# Side-chain substitutions in a minibinder against a YdeI/OmpD-associated protein

The target is a YdeI/OmpD-associated family protein from *Saccharibacillus*, or possibly one domain of it.

Target sequence: MTQHPSNPKVDAFMERSEQWKAEFVKLRSLALASGAVEDLKWGQPCYTIDGSNVFLIHGFKEYCAILFMKGALMQDDEGLLVQQTQKVQAARQLRFTSADEIEAKSEQIAAYLSDAIEVEKAGLKVEMKPVEQYAAPQELEERFESDPILKEAFEALTPGRQRAYLMHFTEPKQSKTREARIDKHAPRILEGKGLTDK

The starting binder is a helical protein of 78 residues: MDFEQAKNTIQMALDEVDEMSLYEAEQVGAMLIVLLETLAEYGDPTQEEIDELYAILDEYAQKVGYKDIDDMLEAIEQ

Co-folded model of the target and the binder:
């Protein structure tokens, strides 16, 4: 089991923590033993494999937690992972309310951390709707046939920007309105901008 | 994490989003919603505080290429 060196930024985070300090220290010990690389991201301890975010340590008023970025892919036969919201399919939390609880569950926690790392090393991704699954409306397809420069600019946008435009162009029920939206936004697409960029 | 810490976390992600890959930006955005909704359930924020955090998250999603954060989450839901 390879243990990576501690990160001074996370040392500082632990020193300034108050409510969950003891809990964070115990969770950090397990995280450092897991083989993940320690960083501080967005002000929070973050643990990575090959530069990819795997899990984070967070504290809230009623509990502290480990948040697993790909929690939906993990083994959870005991049902300990919490899905905070149905809006988010992948991320899950393990939750704790005391340092004694963390200590008592240390072998379970280590098993969850190991599983999260194995999920990441295997290259597993949470399934996402790719941009190519969104049907372009006929009006956009016809416009791309007549304006290949616009097509090239659209295909150069990030998948999320492409998806936002496709949804926006598909929303109107009438063909004339869809054409008008495409005409309105063509200059922005040519500039490489998303639907709501300035 | 209280309101100010959540705001700082979300703002730091917004400041970095242009340097993220699309996959990372979508993954991080989902994580930020988990943090916000955890705060909303357990942190006793005011409605004004919740609205402020959503406004920053909507800006984050807009920089990724979505209408707002709900649009982004729906698009990456499986």
């Amino acid at each position: 089991m390879t243990q990576h060196p501690s990160n001074p930024k996370v040392d500082a985070f632990m020193e300034r923590s108050e409510q969950w300090k003891a809990e964070f220290v115990k969770l950090r010990s397990l995280a450092l033993a897991s083989g993940a690389v320690e960083d501080l991201k967005w002000g929070q301890p973050c643990y990575t494999i090959d530069g990819s975010n795997v899990f984070l340590i967070h504290g809230f008023k009623e509990y502290c937690a480990i948040l697993f970025m790909k929690g939906a892919l993990m083994q959870d036969d005991e049902g300990l992972l919490v899905q905070q919201t149905q809006k988010v399919q992948a991320a899950r939390q393990l939750r704790f309310t005391s340092a004694d609880e963390i200590e008592a569950k240390s072998e379970q926690i280590a098993a969850y951390l190991s599983d999260a790392i194995e999920v990441e090393k295997a290259g597993l991704k949470v399934e996402m709707k790719p941009v190519e699954q969104y049907a372009a409306p006929q009006e956009l397809e016809e416009r791309f046939e007549s304006d290949p420069i616009l097509k090239e600019a659209f295909e150069a946008l990030t998948p999320g920007r492409q998806r936002a435009y496709l949804m926006h162009f598909t929303e109107p029920k009438q063909s004339k309105t869809r054409e008008a939206r495409i005409d309105k936004h063509a200059p922005r697409i040519l500039e490489g901008k998303g639907l709501t960029d300035k | 994490m209280d309101f100010e810490q959540a705001k700082n976390t979300i703002q730091m992600a917004l400041d970095e989003v242009d340097e993220m890959s699309l996959y990372e930006a979508e993954q991080v955005g989902a994580m930020l919603i988990v943090l916000l909704e955890t705060l909303a359930e357990y942190g006793d924020p005011t409605q004004e505080e919740i609205d402020e955090l959503y406004a920053i998250l909507d800006e984050y999603a807009q920089k990724v290429g979505y209408k707002d954060i709900d649009d982004m989450l729906e698009a990456i839901e499986q």

The site is formed by target strands bearing His58, Phe60, Tyr63 and Leu67, bordered by loops that carry Trp42, Met69 and the stretch from Gln84 to Val88. The binder's second helix lies across it. All structures and outcomes here come from computational prediction, and none is measured. Each design is made from, and compared with, the best so far, called the template.

## Helix 2 and the binder's termini

The predicted effect of T38S/E77N on binding is positive. The binder's Thr38 rests against the target's Phe60, Tyr63 and Gln84 and hydrogen bonds to Gln93; the smaller serine stays on Phe60 but bonds to Tyr63 and Gln84. Near the binder's C-terminus, Asn77 keeps the glutamate's contact with target Gln89 and adds hydrogen bonds to the backbone of Lys87 and Gln89. Either change could be responsible, and both enter the template.

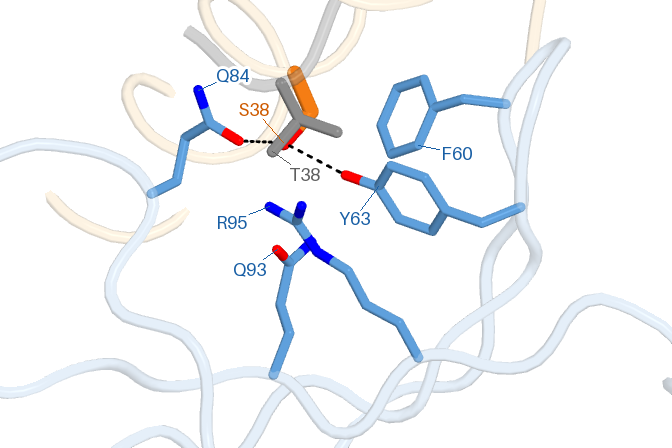
T38S beside target Phe60, Tyr63 and Gln84, with the old side chain gray, the new one orange and target residues blue. Here and below, any dashes link polar atoms that lie close in one sampled model; the text goes by what most predictions agree on, which may be fewer bonds.

If the binder undergoes Y23F/L39V, the complex is expected to form far less readily. In the template, Tyr23 lies against the target's Lys125 and Met128, and Leu39 against Phe60. One substitution removes a hydroxyl and the other shortens a hydrophobic side chain, but the variant cannot be placed reliably, so the cause is unresolved. Neither is kept.

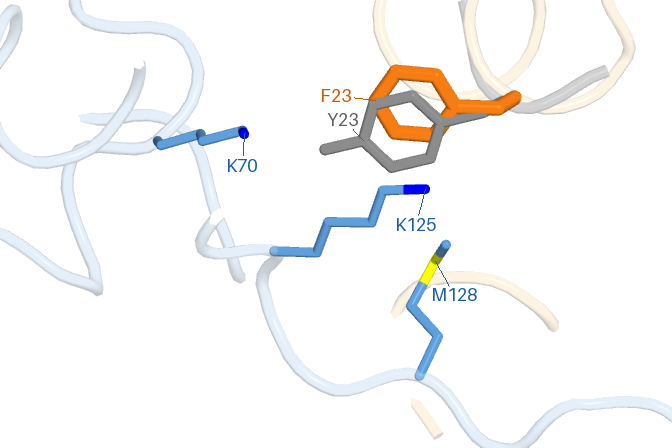
Y23F with target Lys70, Lys125 and Met128.

Carrying I10F/S38T, the binder is predicted to bind about as well as the template, which stays unchanged. Binder position 10 makes no lasting target contact with either residue. Thr38 again touches the target's Phe60, Tyr63 and Gln84, without the serine's hydrogen bonds. Those bonds therefore seem dispensable, hinting that the earlier gain owes more to Asn77.

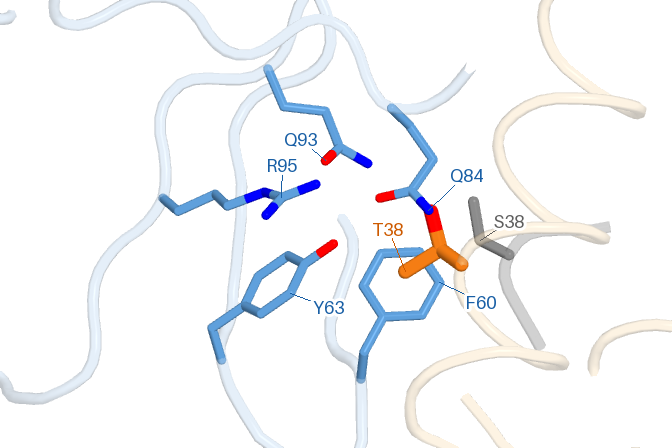
S38T among target Phe60, Tyr63, Gln84 and Gln93.

## The first half of helix 2 and the central patch

In the presence of L22Y, modelled binding appears greatly diminished, and the substitution is dropped. The binder's Leu22 only grazes target Pro159, whereas tyrosine packs against Tyr134 and Arg163, and the binder's Val17 and Asp18 gain hydrogen bonds nearby. These added contacts do not explain the loss.

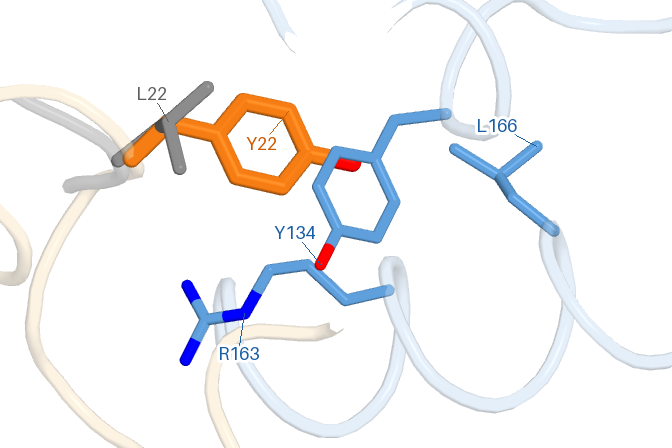
L22Y with target Tyr134, Arg163 and Leu166.

Mutant I33F shows enhanced predicted binding and becomes the template. The binder's Ile33 touches only target Val88, while phenylalanine also covers Thr85 and Lys87. The broad ring plausibly suits the nonpolar parts of this loop, enough to outweigh the loss of a salt bridge between binder Glu37 and target Lys87.

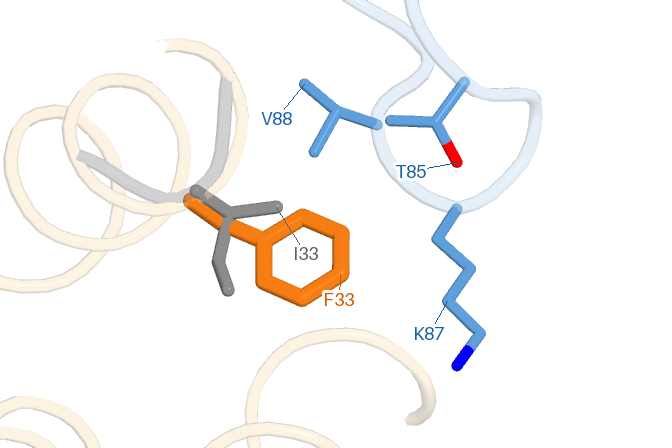
I33F against target Thr85, Lys87 and Val88.

The computed effect of M31A is strongly negative, so methionine is retained. The binder's Met31 reaches the target's Trp42, Leu56, Leu67 and Met69; alanine reaches only Met69. A long, flexible side chain can fill this hydrophobic hollow, and truncating it probably leaves a cavity at the heart of the interface.

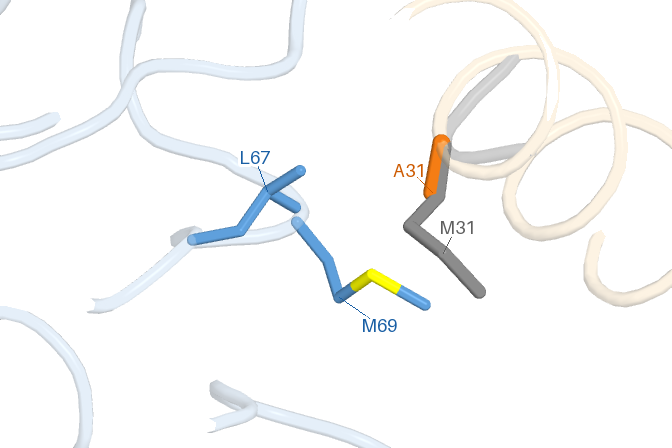
M31A with target Leu67 and Met69.

## Helix 4 and the margins of the site

With L73F/E74I, the complex is predicted to form much less readily, and the template stands. Beforehand, the binder's Leu73 contacts target Val88, and Glu74 has no consistent partner. No dependable arrangement emerges for the variant, so crowding by the ring cannot be distinguished from the cost of a hydrophobic residue at position 74.

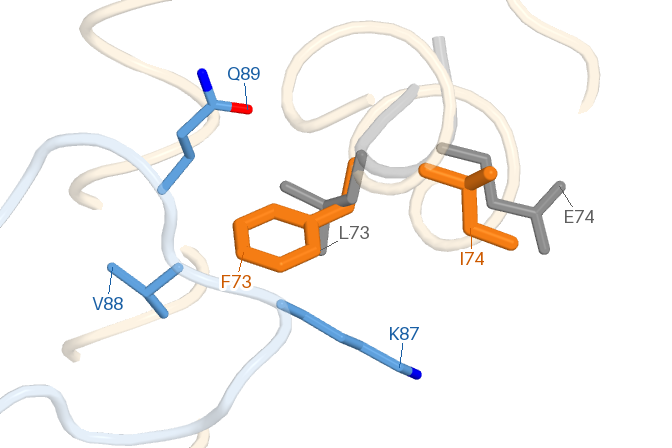
L73F/E74I near target Lys87, Val88 and Gln89.

Carrying A25R/K63E, the binder is probably stronger than the template, according to the prediction, and replaces it. The binder's Ala25 and Lys63 both just brush target Arg163, and neither replacement holds a steady contact. Instead the binder shifts: its Glu74 forms a salt bridge with target Arg161, though close to the like-charged Asp197, and its Asn77 meets Glu127. The benefit seems indirect and cannot be assigned to either substitution.

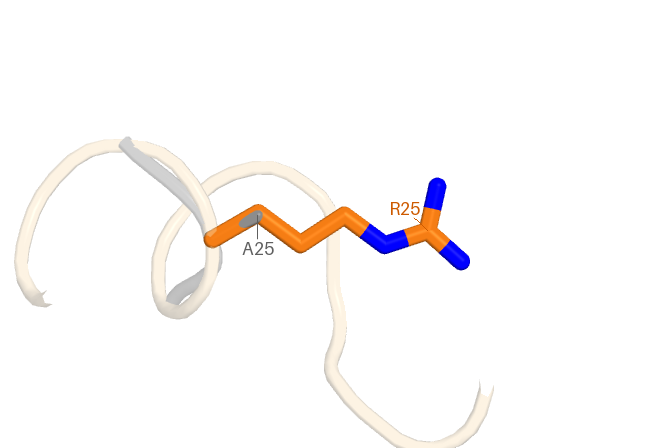
A25R, with no target residue near enough to be drawn.

## Hydrophobic contacts along helix 2

In the presence of M20D/F33H, predicted binding is sharply reduced, and both are discarded. In the template, Met20 skims the target's Trp42, and Phe33 covers Thr85 and Lys87. Both replacements are more polar and may suit these surfaces poorly, but without a trustworthy model of the complex this remains conjecture.

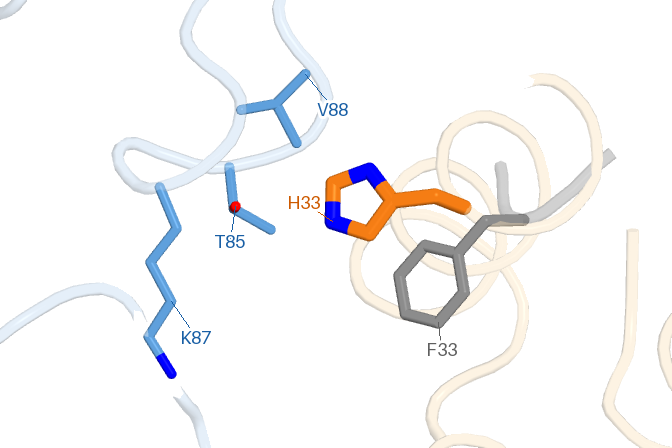
F33H with target Thr85, Lys87 and Val88.

Mutant L35S/E74V has greatly diminished computed binding and is set aside. The binder's Leu35 packs against the target's His58 and Phe60, and its Glu74 engages Arg161 and the backbone of Leu195. The variant sits differently, with Ser35 only grazing target Trp42 and Val74 only grazing Thr85. Losing leucine from an aromatic surface is a plausible cause, though not an isolated one.

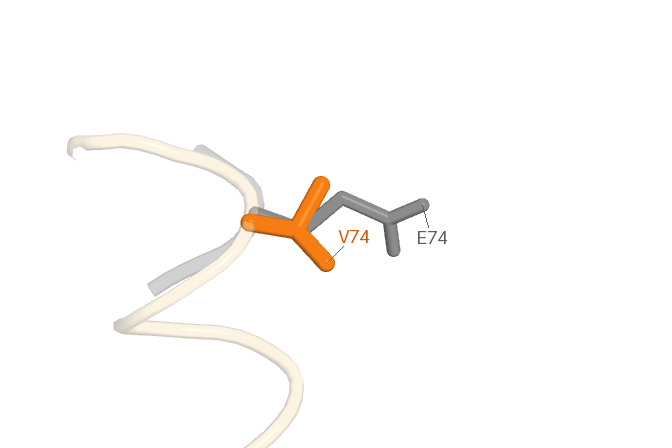
E74V, with no target residue within drawing range.

## Polar contacts and their neighbours

The predicted effect of D70N is neutral, leaving the template as it is. The binder's Asp70 forms a salt bridge with target Lys87; asparagine hydrogen bonds to the same lysine and to the backbone of Thr196. A neutral polar group apparently serves as well as the charge.

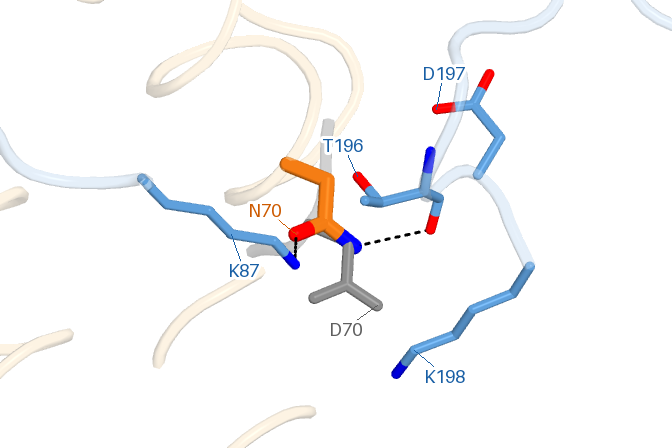
D70N with target Lys87, Thr196 and Asp197.

If the binder undergoes E41Y, the complex is expected to form far less readily, so glutamate stays. The binder's Glu41 hydrogen bonds to target Gln84, which tyrosine scarcely contacts. The binder also shifts, and its Glu74 parts from target Arg161. The bulky ring seems a poor substitute for a carboxylate beside the glutamine's amide.

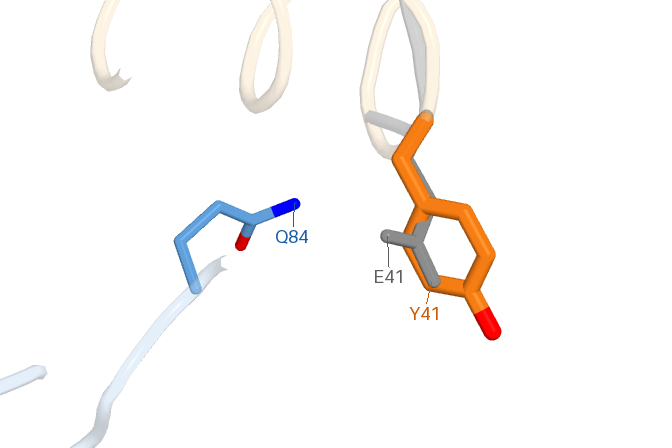
E41Y beside target Gln84.

Carrying L39N/L73F, the binder is predicted to be much weaker than the template and is not pursued. Leu39 of the template packs on target Phe60, while Leu73 now only skirts Lys87 and Val88. The variant's position is too uncertain to interpret. Both designs that replace Leu39 fare badly, but so do both that contain Phe73.

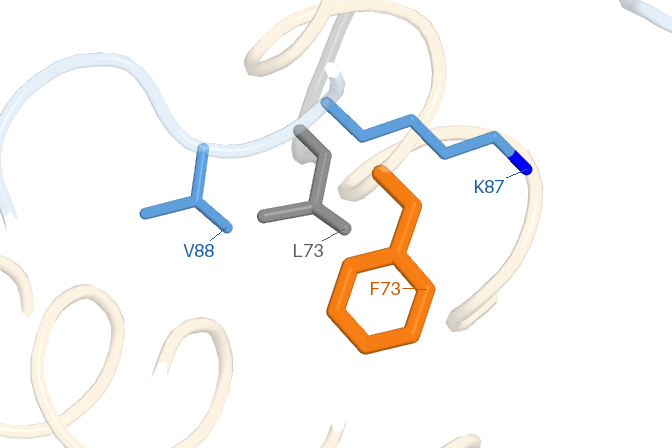
L73F with target Lys87 and Val88.

In the presence of S38N/E74M, modelled binding appears markedly diminished, and neither is adopted. The binder's Asn38 keeps the serine's hydrogen bonds to target Tyr63 and Gln84, while Met74 trades the Arg161 salt bridge for contact with Ala164. The binder's Met1 also leaves target Gln44 and Phe60. Extra bulk at position 38 or lost polarity at 74 could each contribute.

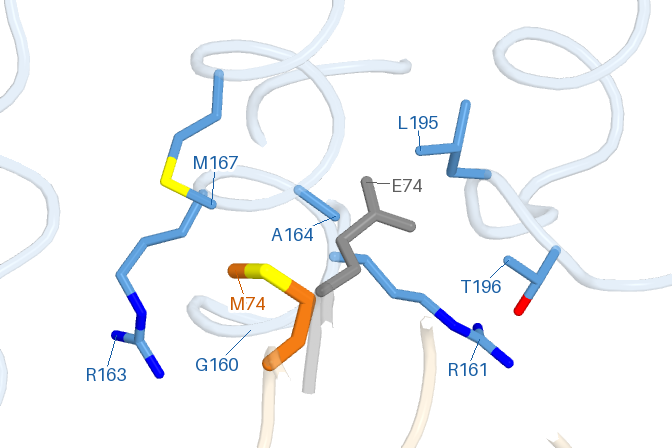
E74M near target Arg161, Ala164 and Leu195.

Mutant E16S/E74Q largely preserves predicted binding, and the template is unchanged. Binder position 16 only brushes target Trp42 with either residue. Gln74 gives up the glutamate's contacts with target Arg161 and Leu195, along with its proximity to Asp197. The salt bridge thus appears inessential, and its loss alone is unlikely to explain the preceding declines.

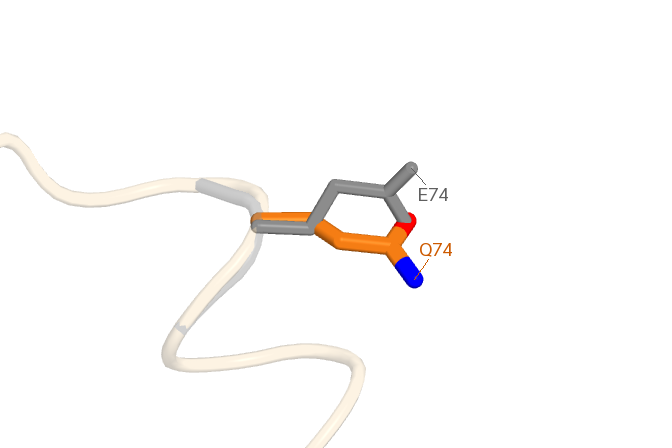
E74Q, with no target residue close enough to show.

The computed effect of I10F/N77E is negative, and the pair is not kept. Binder position 10 again has no steady contact. Asn77 lies against the target's Glu127 and Met128, whereas glutamate moves to Lys87 and Gln89 as the binder shifts. Since I10F appears earlier in a neutral design, Glu77 is the likelier cause, perhaps through repulsion from target Glu127.

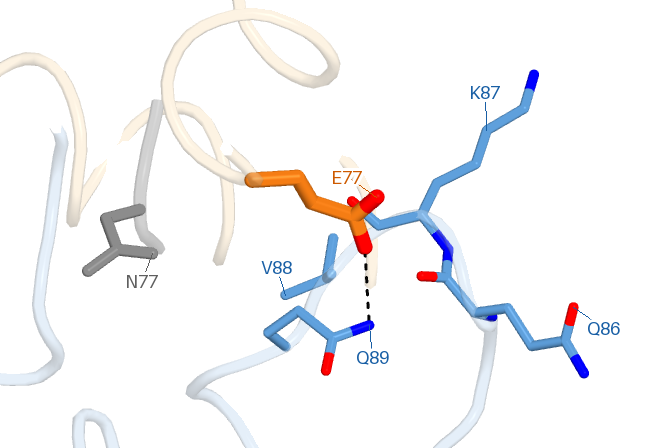
N77E with target Lys87, Val88 and Gln89.

## The complete interface

The best design carries A25R/I33F/T38S/K63E/E77N. Its interface is modelled with confidence, and its predicted binding is far better than that of the starting binder.

Final sequence: MDFEQAKNTIQMALDEVDEMSLYEREQVGAMLFVLLESLAEYGDPTQEEIDELYAILDEYAQEVGYKDIDDMLEAINQ

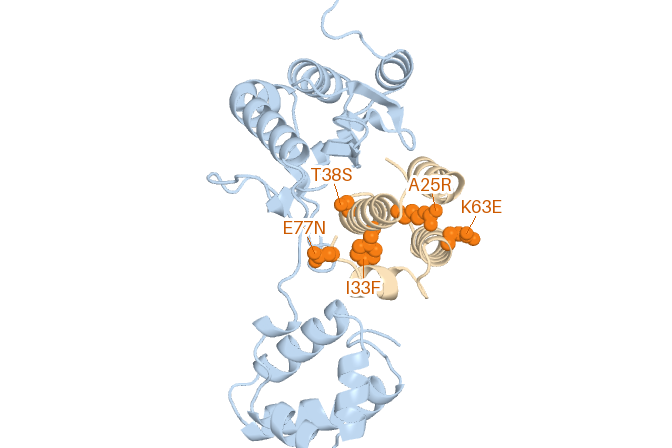
The final complex, with the target pale blue, the binder pale orange and side chains that differ from the start as orange spheres.

The predictions favor a binder anchored by the hydrophobic face of helix 2. The clearest preferences are a long nonpolar side chain at binder position 31, among the target's Trp42, Leu56, Leu67 and Met69, and phenylalanine at 33, over Thr85 and Lys87. Leucines at binder positions 35 and 39 cover target Phe60 and seem worth keeping, although neither is tested alone. Helix 1 adds packing against target Trp42.

Around this core, the predictions favor polar binder residues: serine or threonine at 38, glutamate at 41 for target Gln84, aspartate or asparagine at 70, glutamate or glutamine at 74, and asparagine at 77. Arg25 and Glu63 are favored as a pair, without steady contacts of their own. They disfavor alanine at binder position 31 and tyrosine at 22 or 41. Phenylalanine at 73 and hydrophobic residues at 74 also look best avoided, though that evidence comes only from paired substitutions.